# Reading a nanobody interface on ZapA

The nanobody covers a largely helical surface of ZapA, a cell division protein from Bacteroidales, where charged and polar side chains mix with hydrophobic ones. All structures and outcomes here come from computer prediction, not experiment.

Target: MSETFVITVNIDGHSMRMTIPRNEEIIYRNAAKLLNERITNFRMNYSTLDLLTVLKMAAFETAVENQLGYFQEDAAPLVEKVKEWSQRIDDIL

Starting nanobody: QVQLVESGGGLVQPGRSLRLSCAASGYNISPSAMAWYRQAPGKQRELVASIKHDGSANYADSVKGRFTISRDNGKNTVYLQMNSLKPEDTAVYYCNVVVLNYWGQGTQVTVSS

In silico complex, binder last:
Amino acid sequence: MSETFVITVNIDGHSMRMTIPRNEEIIYRNAAKLLNERITNFRMNYSTLDLLTVLKMAAFETAVENQLGYFQEDAAPLVEKVKEWSQRIDDIL
Amino acid sequence: QVQLVESGGGLVQPGRSLRLSCAASGYNISPSAMAWYRQAPGKQRELVASIKHDGSANYADSVKGRFTISRDNGKNTVYLQMNSLKPEDTAVYYCNVVVLNYWGQGTQVTVSS
């Protein structure tokens, strides 16, 4: 199943075209949905931040969650470092 | 705006069970990783369990097999089922959004004969 086609996903109001394997369509649409949910969450809770900063925060959350999977036995050091970064984001507010 | 309220702690005998709840308001937990921490007297706060947005969970070695973290996104709530409790589990338990720096009052769990 290597047939490909073009889809358009919308991320934070920006349309993106990409060619994907047809049997993987749900993966890409779910990824876009999740990212948009994270962006919306940060926009609603941090309405005074500019949109680029909100996008960076959503991207960081995505990266952190990915890294949690790599540290299944000992995630504590990563979580502590993330808390330090979160405090610095609060300073920008 | 963001509030996390822990509940369900108490005094129990060793070997018994407790279920902690973490109700969130002002923040939608659905797309976020959530975690439980604990802090015993004289010790540093430590990670107990974390749960990703998709329900995948991680546990500290000291609680693996005894504790289960779960989430109910419809109720905006995270849970910690604590079975086979030991005196070493005595601590104040806190829930938390992994990428945010918000801490509630916590809920006291005391395991004693």
């Amino acid at each position: 199943m290597s047939e490909t086609f073009v889809i358009t996903v919308n991320i934070d109001g920006h349309s993106m075209r990409m060619t994907i394997p047809r049997n993987e369509e749900i993966i890409y649409r779910n990824a876009a949905k999740l990212l948009n949910e994270r962006i919306t969450n940060f926009r609603m809770n941090y309405s005074t931040l500019d949109l680029l900063t909100v996008l960076k925060m959503a991207a960081f959350e995505t990266a952190v969650e990915n890294q949690l999977g790599y540290f299944q036995e000992d995630a504590a050091p990563l979580v502590e470092k993330v808390k330090e970064w979160s405090q610095r984001i609060d300073d920008i507010l | 705006q963001v509030q996390l309220v822990e509940s369900g702690g108490g005094l129990v005998q060793p070997g018994r069970s407790l279920r902690l709840s973490c109700a969130a308001s002002g923040y939608n937990i659905s797309p976020s990783a959530m975690a439980w921490y604990r802090q015993a007297p004289g010790k540093q706060r430590e990670l107990v369990a974390s749960i990703k947005h998709d329900g995948s969970a991680n546990y500290a070695d000291s609680v693996k097999g005894r504790f289960t973290i779960s989430r109910d996104n419809g109720k905006n709530t995270v849970y910690l089922q604590m079975n086979s409790l030991k005196p070493e589990d005595t601590a104040v338990y806190y829930c938390n959004v992994v990428v945010l720096n918000y801490w509630g009052q916590g809920t006291q769990v005391t395991v004693s004969s």

Numbering is sequential along each chain, not by an antibody scheme. Initially, the binder's CDR1 lies against target E37, R38, N41, N45 and E61, and CDR2 meets target L34, E65 and Q72. CDR3 covers target V64, V79 and V82 and hydrogen-bonds to K83 and S86. Each variant changes the binder and is compared with the template, the best design so far.

## H53W + V99N + N101H

Problem: True or false: H53W + V99N + N101H is predicted to cost binding.

Solution: True, a great deal, and the template stays. No reliable pose emerges, so only the old contacts offer clues. Binder H53 hydrogen-bonds to target E65, while binder V99 rests on target E61, V64 and V82. Bulky tryptophan or polar asparagine could upset those fits. Binder N101 has little contact to lose.

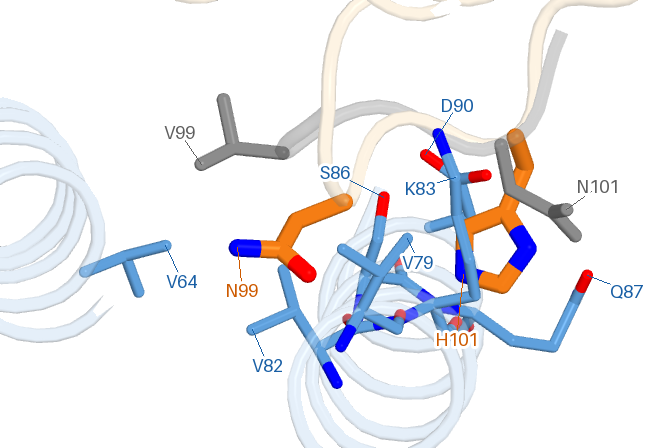
V99N and N101H overlaid on the earlier pose near target V64, V82 and Q87, with old side chains gray, new ones orange and target residues blue. Here and below, any dashes link polar atoms that lie close in one sampled model; the description keeps to bonds found in a majority of the models.

## Y27L + V98E + L100F

Problem: Does Y27L + V98E + L100F help or harm predicted binding?

Solution: It harms it severely, leaving no trustworthy pose. V98E puts a charge where the binder touches hydrophobic target V79, a plausible penalty. The other changes alter side chains that rest on target N41, N45 and Y46, so blame is uncertain.

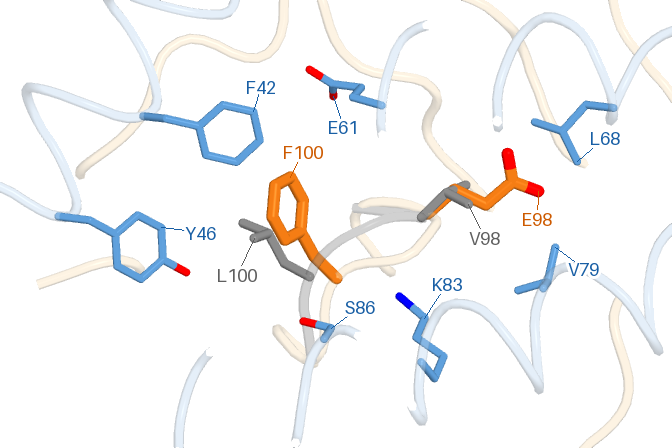
L100F and V98E overlaid on the earlier pose near target Y46, V79 and K83.

## P31V + K52R + V98T

Problem: Verdict on P31V + K52R + V98T?

Solution: Strongly detrimental in the prediction, with no dependable placement. Binder P31 lies against target E37 and R38, and its ring may steady CDR1. Threonine adds polarity beside target V79, and arginine enlarges the side chain at target E65. Their effects cannot be separated.

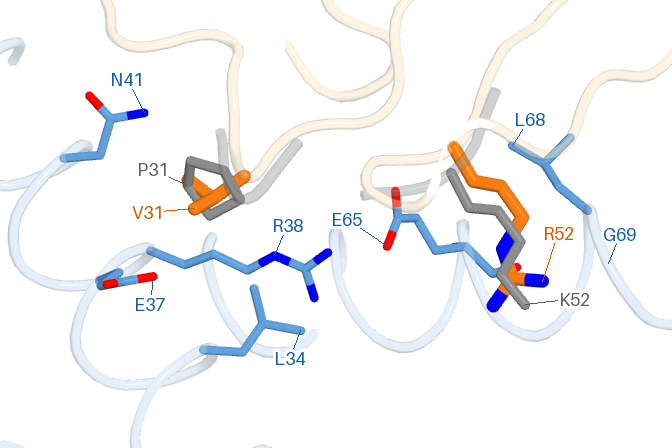
P31V and K52R near target E37, R38 and E65.

## S32N + V97Y + V98L

Problem: Claim: S32N + V97Y + V98L improves on the template. Agree or disagree?

Solution: Disagree; predicted binding is far worse and the pose unresolved. Binder S32 hydrogen-bonds to target E61, and the backbones of binder V97 and V98 bond to target K83. Larger side chains may disturb this arrangement.

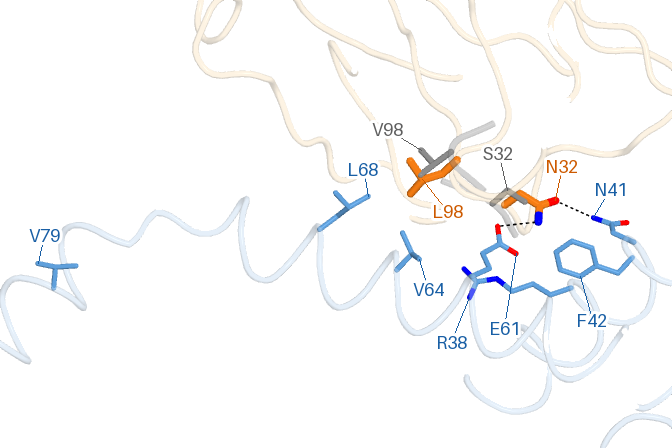
S32N and V98L near target E61, V64 and V79.

## Y27W + N58S + L100I

Problem: Can I order Y27W + N58S + L100I without worrying about losing binding?

Solution: By the prediction, yes: binding should improve, and this becomes the template. Binder W27 keeps target N41 and N45 and also reaches F42, plausibly through its broader ring. Binder V2 and G26 gain contact with target N45. Meanwhile, binder S58 only grazes target Q72, and binder I100 loses target Y46 but keeps its backbone bond to K83. Tryptophan is an appealing explanation, though it is not tested alone.

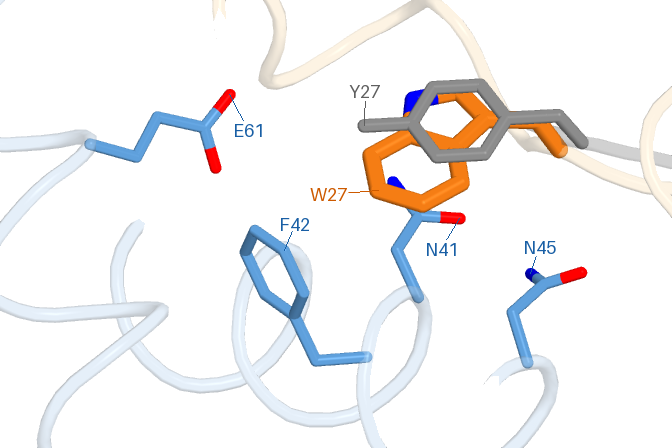
Y27W near target N41, F42 and N45.

## P31S + Y59F + V97L

Problem: True or false: P31S + Y59F + V97L is predicted to weaken binding.

Solution: False; it holds about level, and the template stays. Binder S31 gives up packing on target R38 but hydrogen-bonds to N41, and binder S30 bonds to target E37. These gains may offset losses that include the bonds from binder positions 96 and 97 to target K83. Binder position 59 remains peripheral.

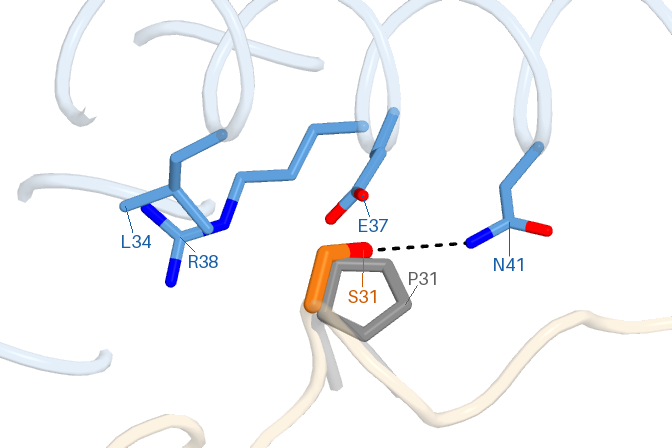
P31S near target E37, R38 and N41.

## W27Y + K52R + S58N

Problem: Does W27Y + K52R + S58N help or harm predicted binding?

Solution: It harms it, so the template stands. Binder Y27 no longer reaches target F42, and two framework contacts, with target V79 and K83, disappear. These losses seem to outweigh binder N58 regaining target Q72 and binder R52 extending to target L68 and G69.

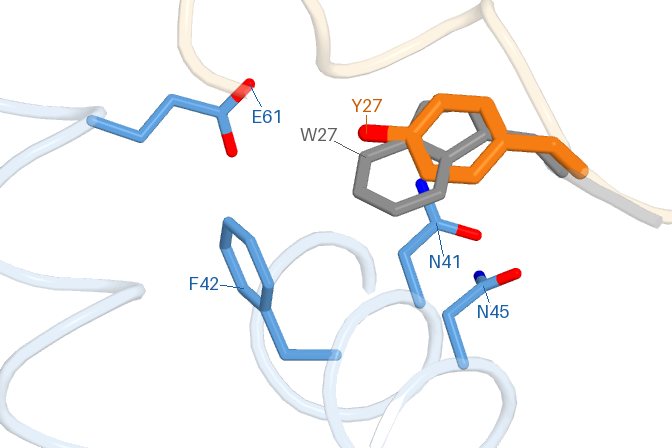
W27Y near target N41, F42 and N45.

## P31V + K52R + N101F

Problem: Verdict on P31V + K52R + N101F?

Solution: Heavily detrimental as modelled, and the pose shifts. Binder V31 adds target L34 and binder R52 again broadens its contacts. However, binder F101 lies on target S86 and cannot make asparagine's hydrogen bond to Q87. The binder also loses contacts with target A76, V79 and K83, suggesting that local gains come at the expense of overall fit.

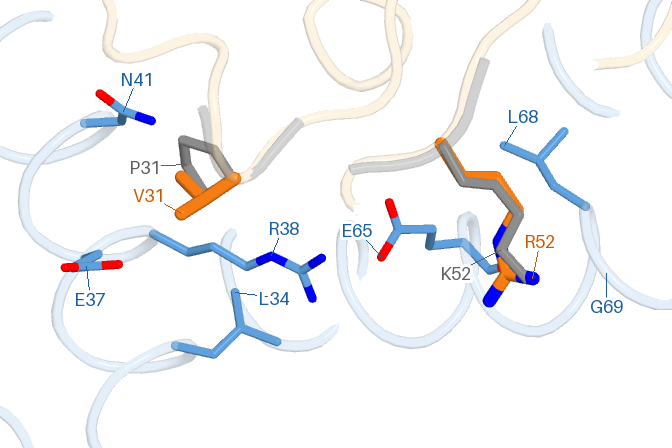
P31V and K52R near target L34, R38, E65 and L68.

## A33G + N96D + V98A

Problem: Claim: A33G + N96D + V98A is the better binder. Agree or disagree?

Solution: Disagree; it is predicted to be much weaker. Binder D96 forms a salt bridge with target K83, yet backbone bonds to that lysine vanish at binder positions 97, 98 and 100. Binder A98 loses target V79, probably being too small. Binder position 33 makes little contact either way.

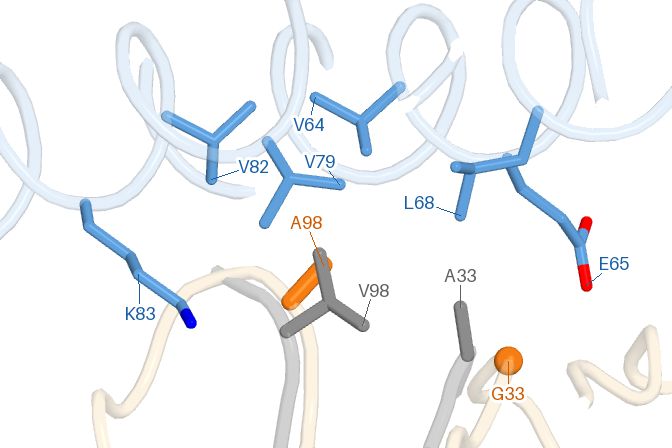
V98A and A33G near target E65, V79 and V82.

## S58E + V98I + I100L

Problem: Can I order S58E + V98I + I100L without risking binding?

Solution: Predicted binding holds roughly steady, so yes, though the template stays. Binder E58 has no lasting contact, and binder I98 and L100 only brush target V64, L68 and Y46, without the former bonds to K83. The contacts do not explain this tolerance.

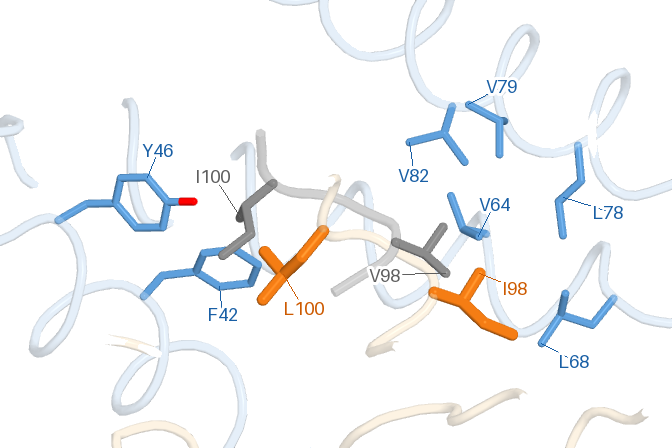
V98I and I100L near target Y46, V64, L68 and V79.

## W27Y + P31V + V98T

Problem: True or false: W27Y + P31V + V98T lowers predicted binding.

Solution: True, sharply, with no credible pose. The binder gives up the tryptophan that reaches target F42, and P31V + V98T recurs from an earlier large loss. That pair is suspect, but neither change is isolated.

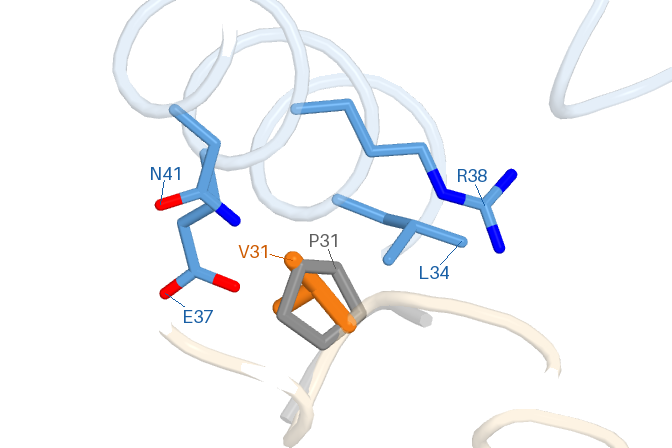
P31V near target L34, E37 and R38.

## W27R + P31D + A33Y

Problem: Does W27R + P31D + A33Y help or harm?

Solution: It greatly harms predicted binding, and placement is uncertain. Arginine removes the ring against target F42, aspartate may be repelled by target E37, and tyrosine may crowd target E65, which the binder's alanine only skims.

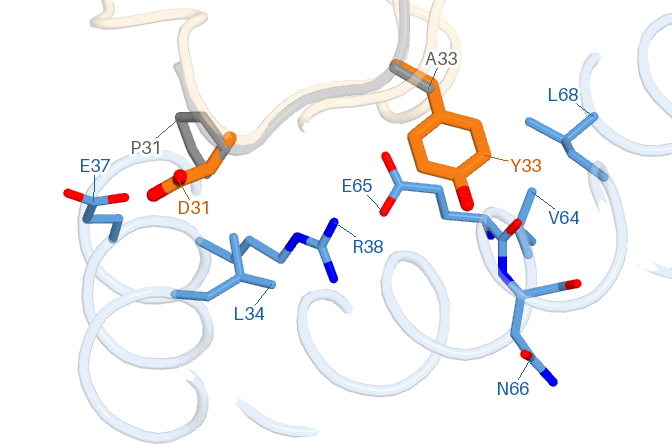
P31D and A33Y overlaid on the earlier pose near target E37, R38 and E65.

## N28Q + S32H + N96E

Problem: Verdict on N28Q + S32H + N96E?

Solution: Very detrimental by computation, again without a settled pose. The original binder residues hydrogen-bond to target N41 (through the binder's backbone), E61 and K83, respectively. Every replacement is larger, so spacing may matter more than simply staying polar.

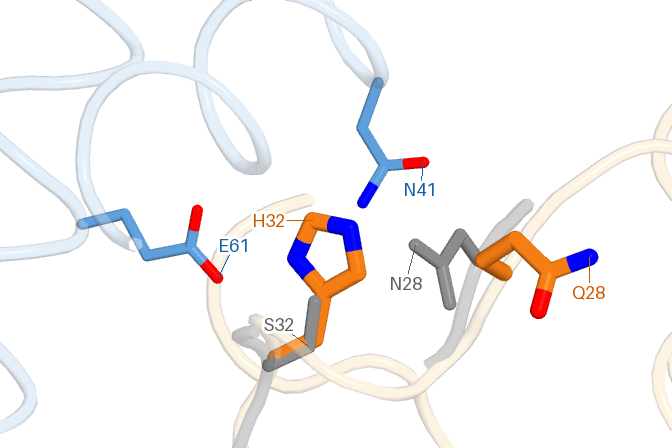
S32H and N28Q overlaid on the earlier pose near target N41 and E61.

## S50P + H53N + N96Y

Problem: Claim: S50P + H53N + N96Y beats the template. Agree or disagree?

Solution: Disagree; modelled binding is worse. Binder N53 keeps its backbone bond to target E65 but loses the side-chain bond and the contact with target L34. Binder positions 96, 97 and 98 all release target K83. Binder position 50 has no stable contact before or after, although proline could strain the fold.

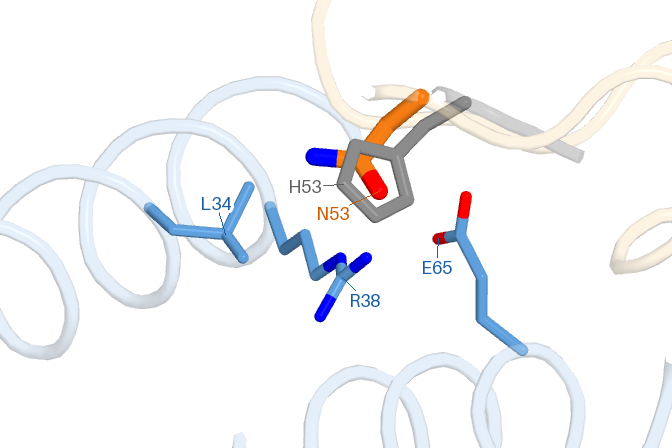
H53N near target L34, R38 and E65.

## P31S + V97G + I100R

Problem: Can I order P31S + V97G + I100R and expect to keep binding?

Solution: No, predicted binding drops. Binder R100 makes a salt bridge with target E61 and contacts N41 and F42, but binder W27 loses those last two partners, suggesting competition for space. Binder positions 97 and 100 also lose their bonds to target K83, and binder S31 keeps only its backbone bond to target R38.

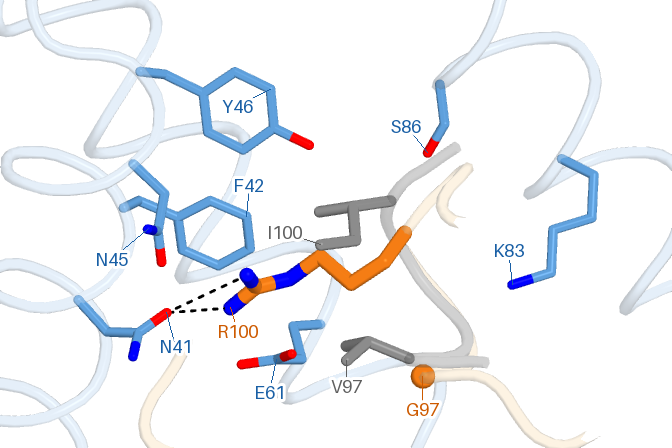
I100R and V97G near target N41, F42, E61 and K83.

## G26S + K52R + V98I

Problem: True or false: G26S + K52R + V98I costs predicted binding.

Solution: False; predicted binding improves, making this the template. Binder S26 adds a side-chain hydrogen bond to target N45. Binder R52 bonds to the backbone of target E65 and lies across L68 and G69. Binder I98 covers target V82 as well as V79 while keeping its bond to K83. K52R also appears in losing variants and V98I in a neutral one, so the credit belongs to the combination.

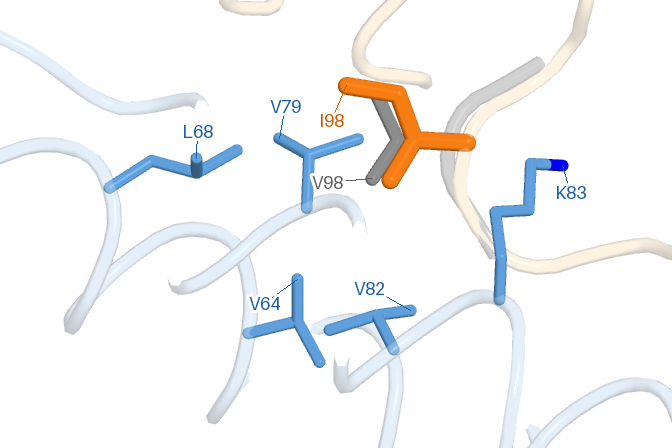
V98I near target V79, V82 and K83.

## What ZapA wants from a binder

The best design carries G26S + Y27W + K52R + N58S + V98I + L100I. It is predicted to bind far better than the start, with moderate confidence in its interface.

Final nanobody: QVQLVESGGGLVQPGRSLRLSCAASSWNISPSAMAWYRQAPGKQRELVASIRHDGSASYADSVKGRFTISRDNGKNTVYLQMNSLKPEDTAVYYCNVIVINYWGQGTQVTVSS

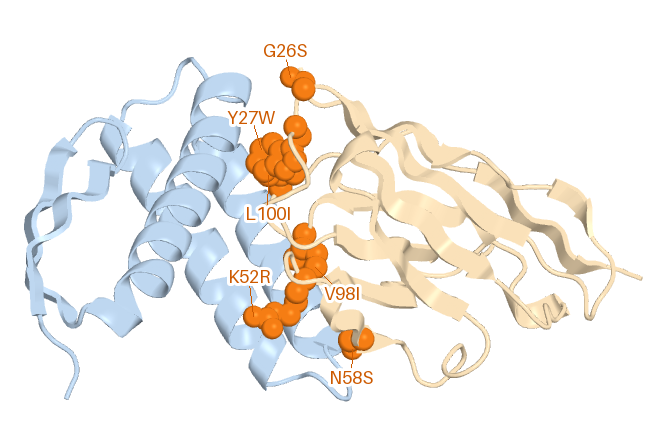
The final complex, with the target pale blue, the binder pale orange and side chains that differ from the start as orange spheres.

Because changes always come in groups, each preference is an inference. In CDR1, the predictions favor a broad aromatic at binder position 27 against target N41, F42 and N45, with small polar residues at 26 and 32 bonding to target N45 and E61. Proline suits binder position 31, and serine can be tolerated. In CDR2, they favor binder H53 at target L34 and E65, with R52 useful in the right context.

In CDR3, they favor binder N96 and the backbone of 97, 98 and 100 bonding to target K83. Valine or isoleucine at binder position 98 and valine at 99 suit the hydrophobic patch of target V64, V79 and V82, while binder N101 supplies polar contact near target Q87 and D90.

The predictions disfavor valine at binder position 31, bulk at 32 or 33, and polar or undersized residues at 98. New salt bridges do not rescue variants that give up existing packing and backbone bonds.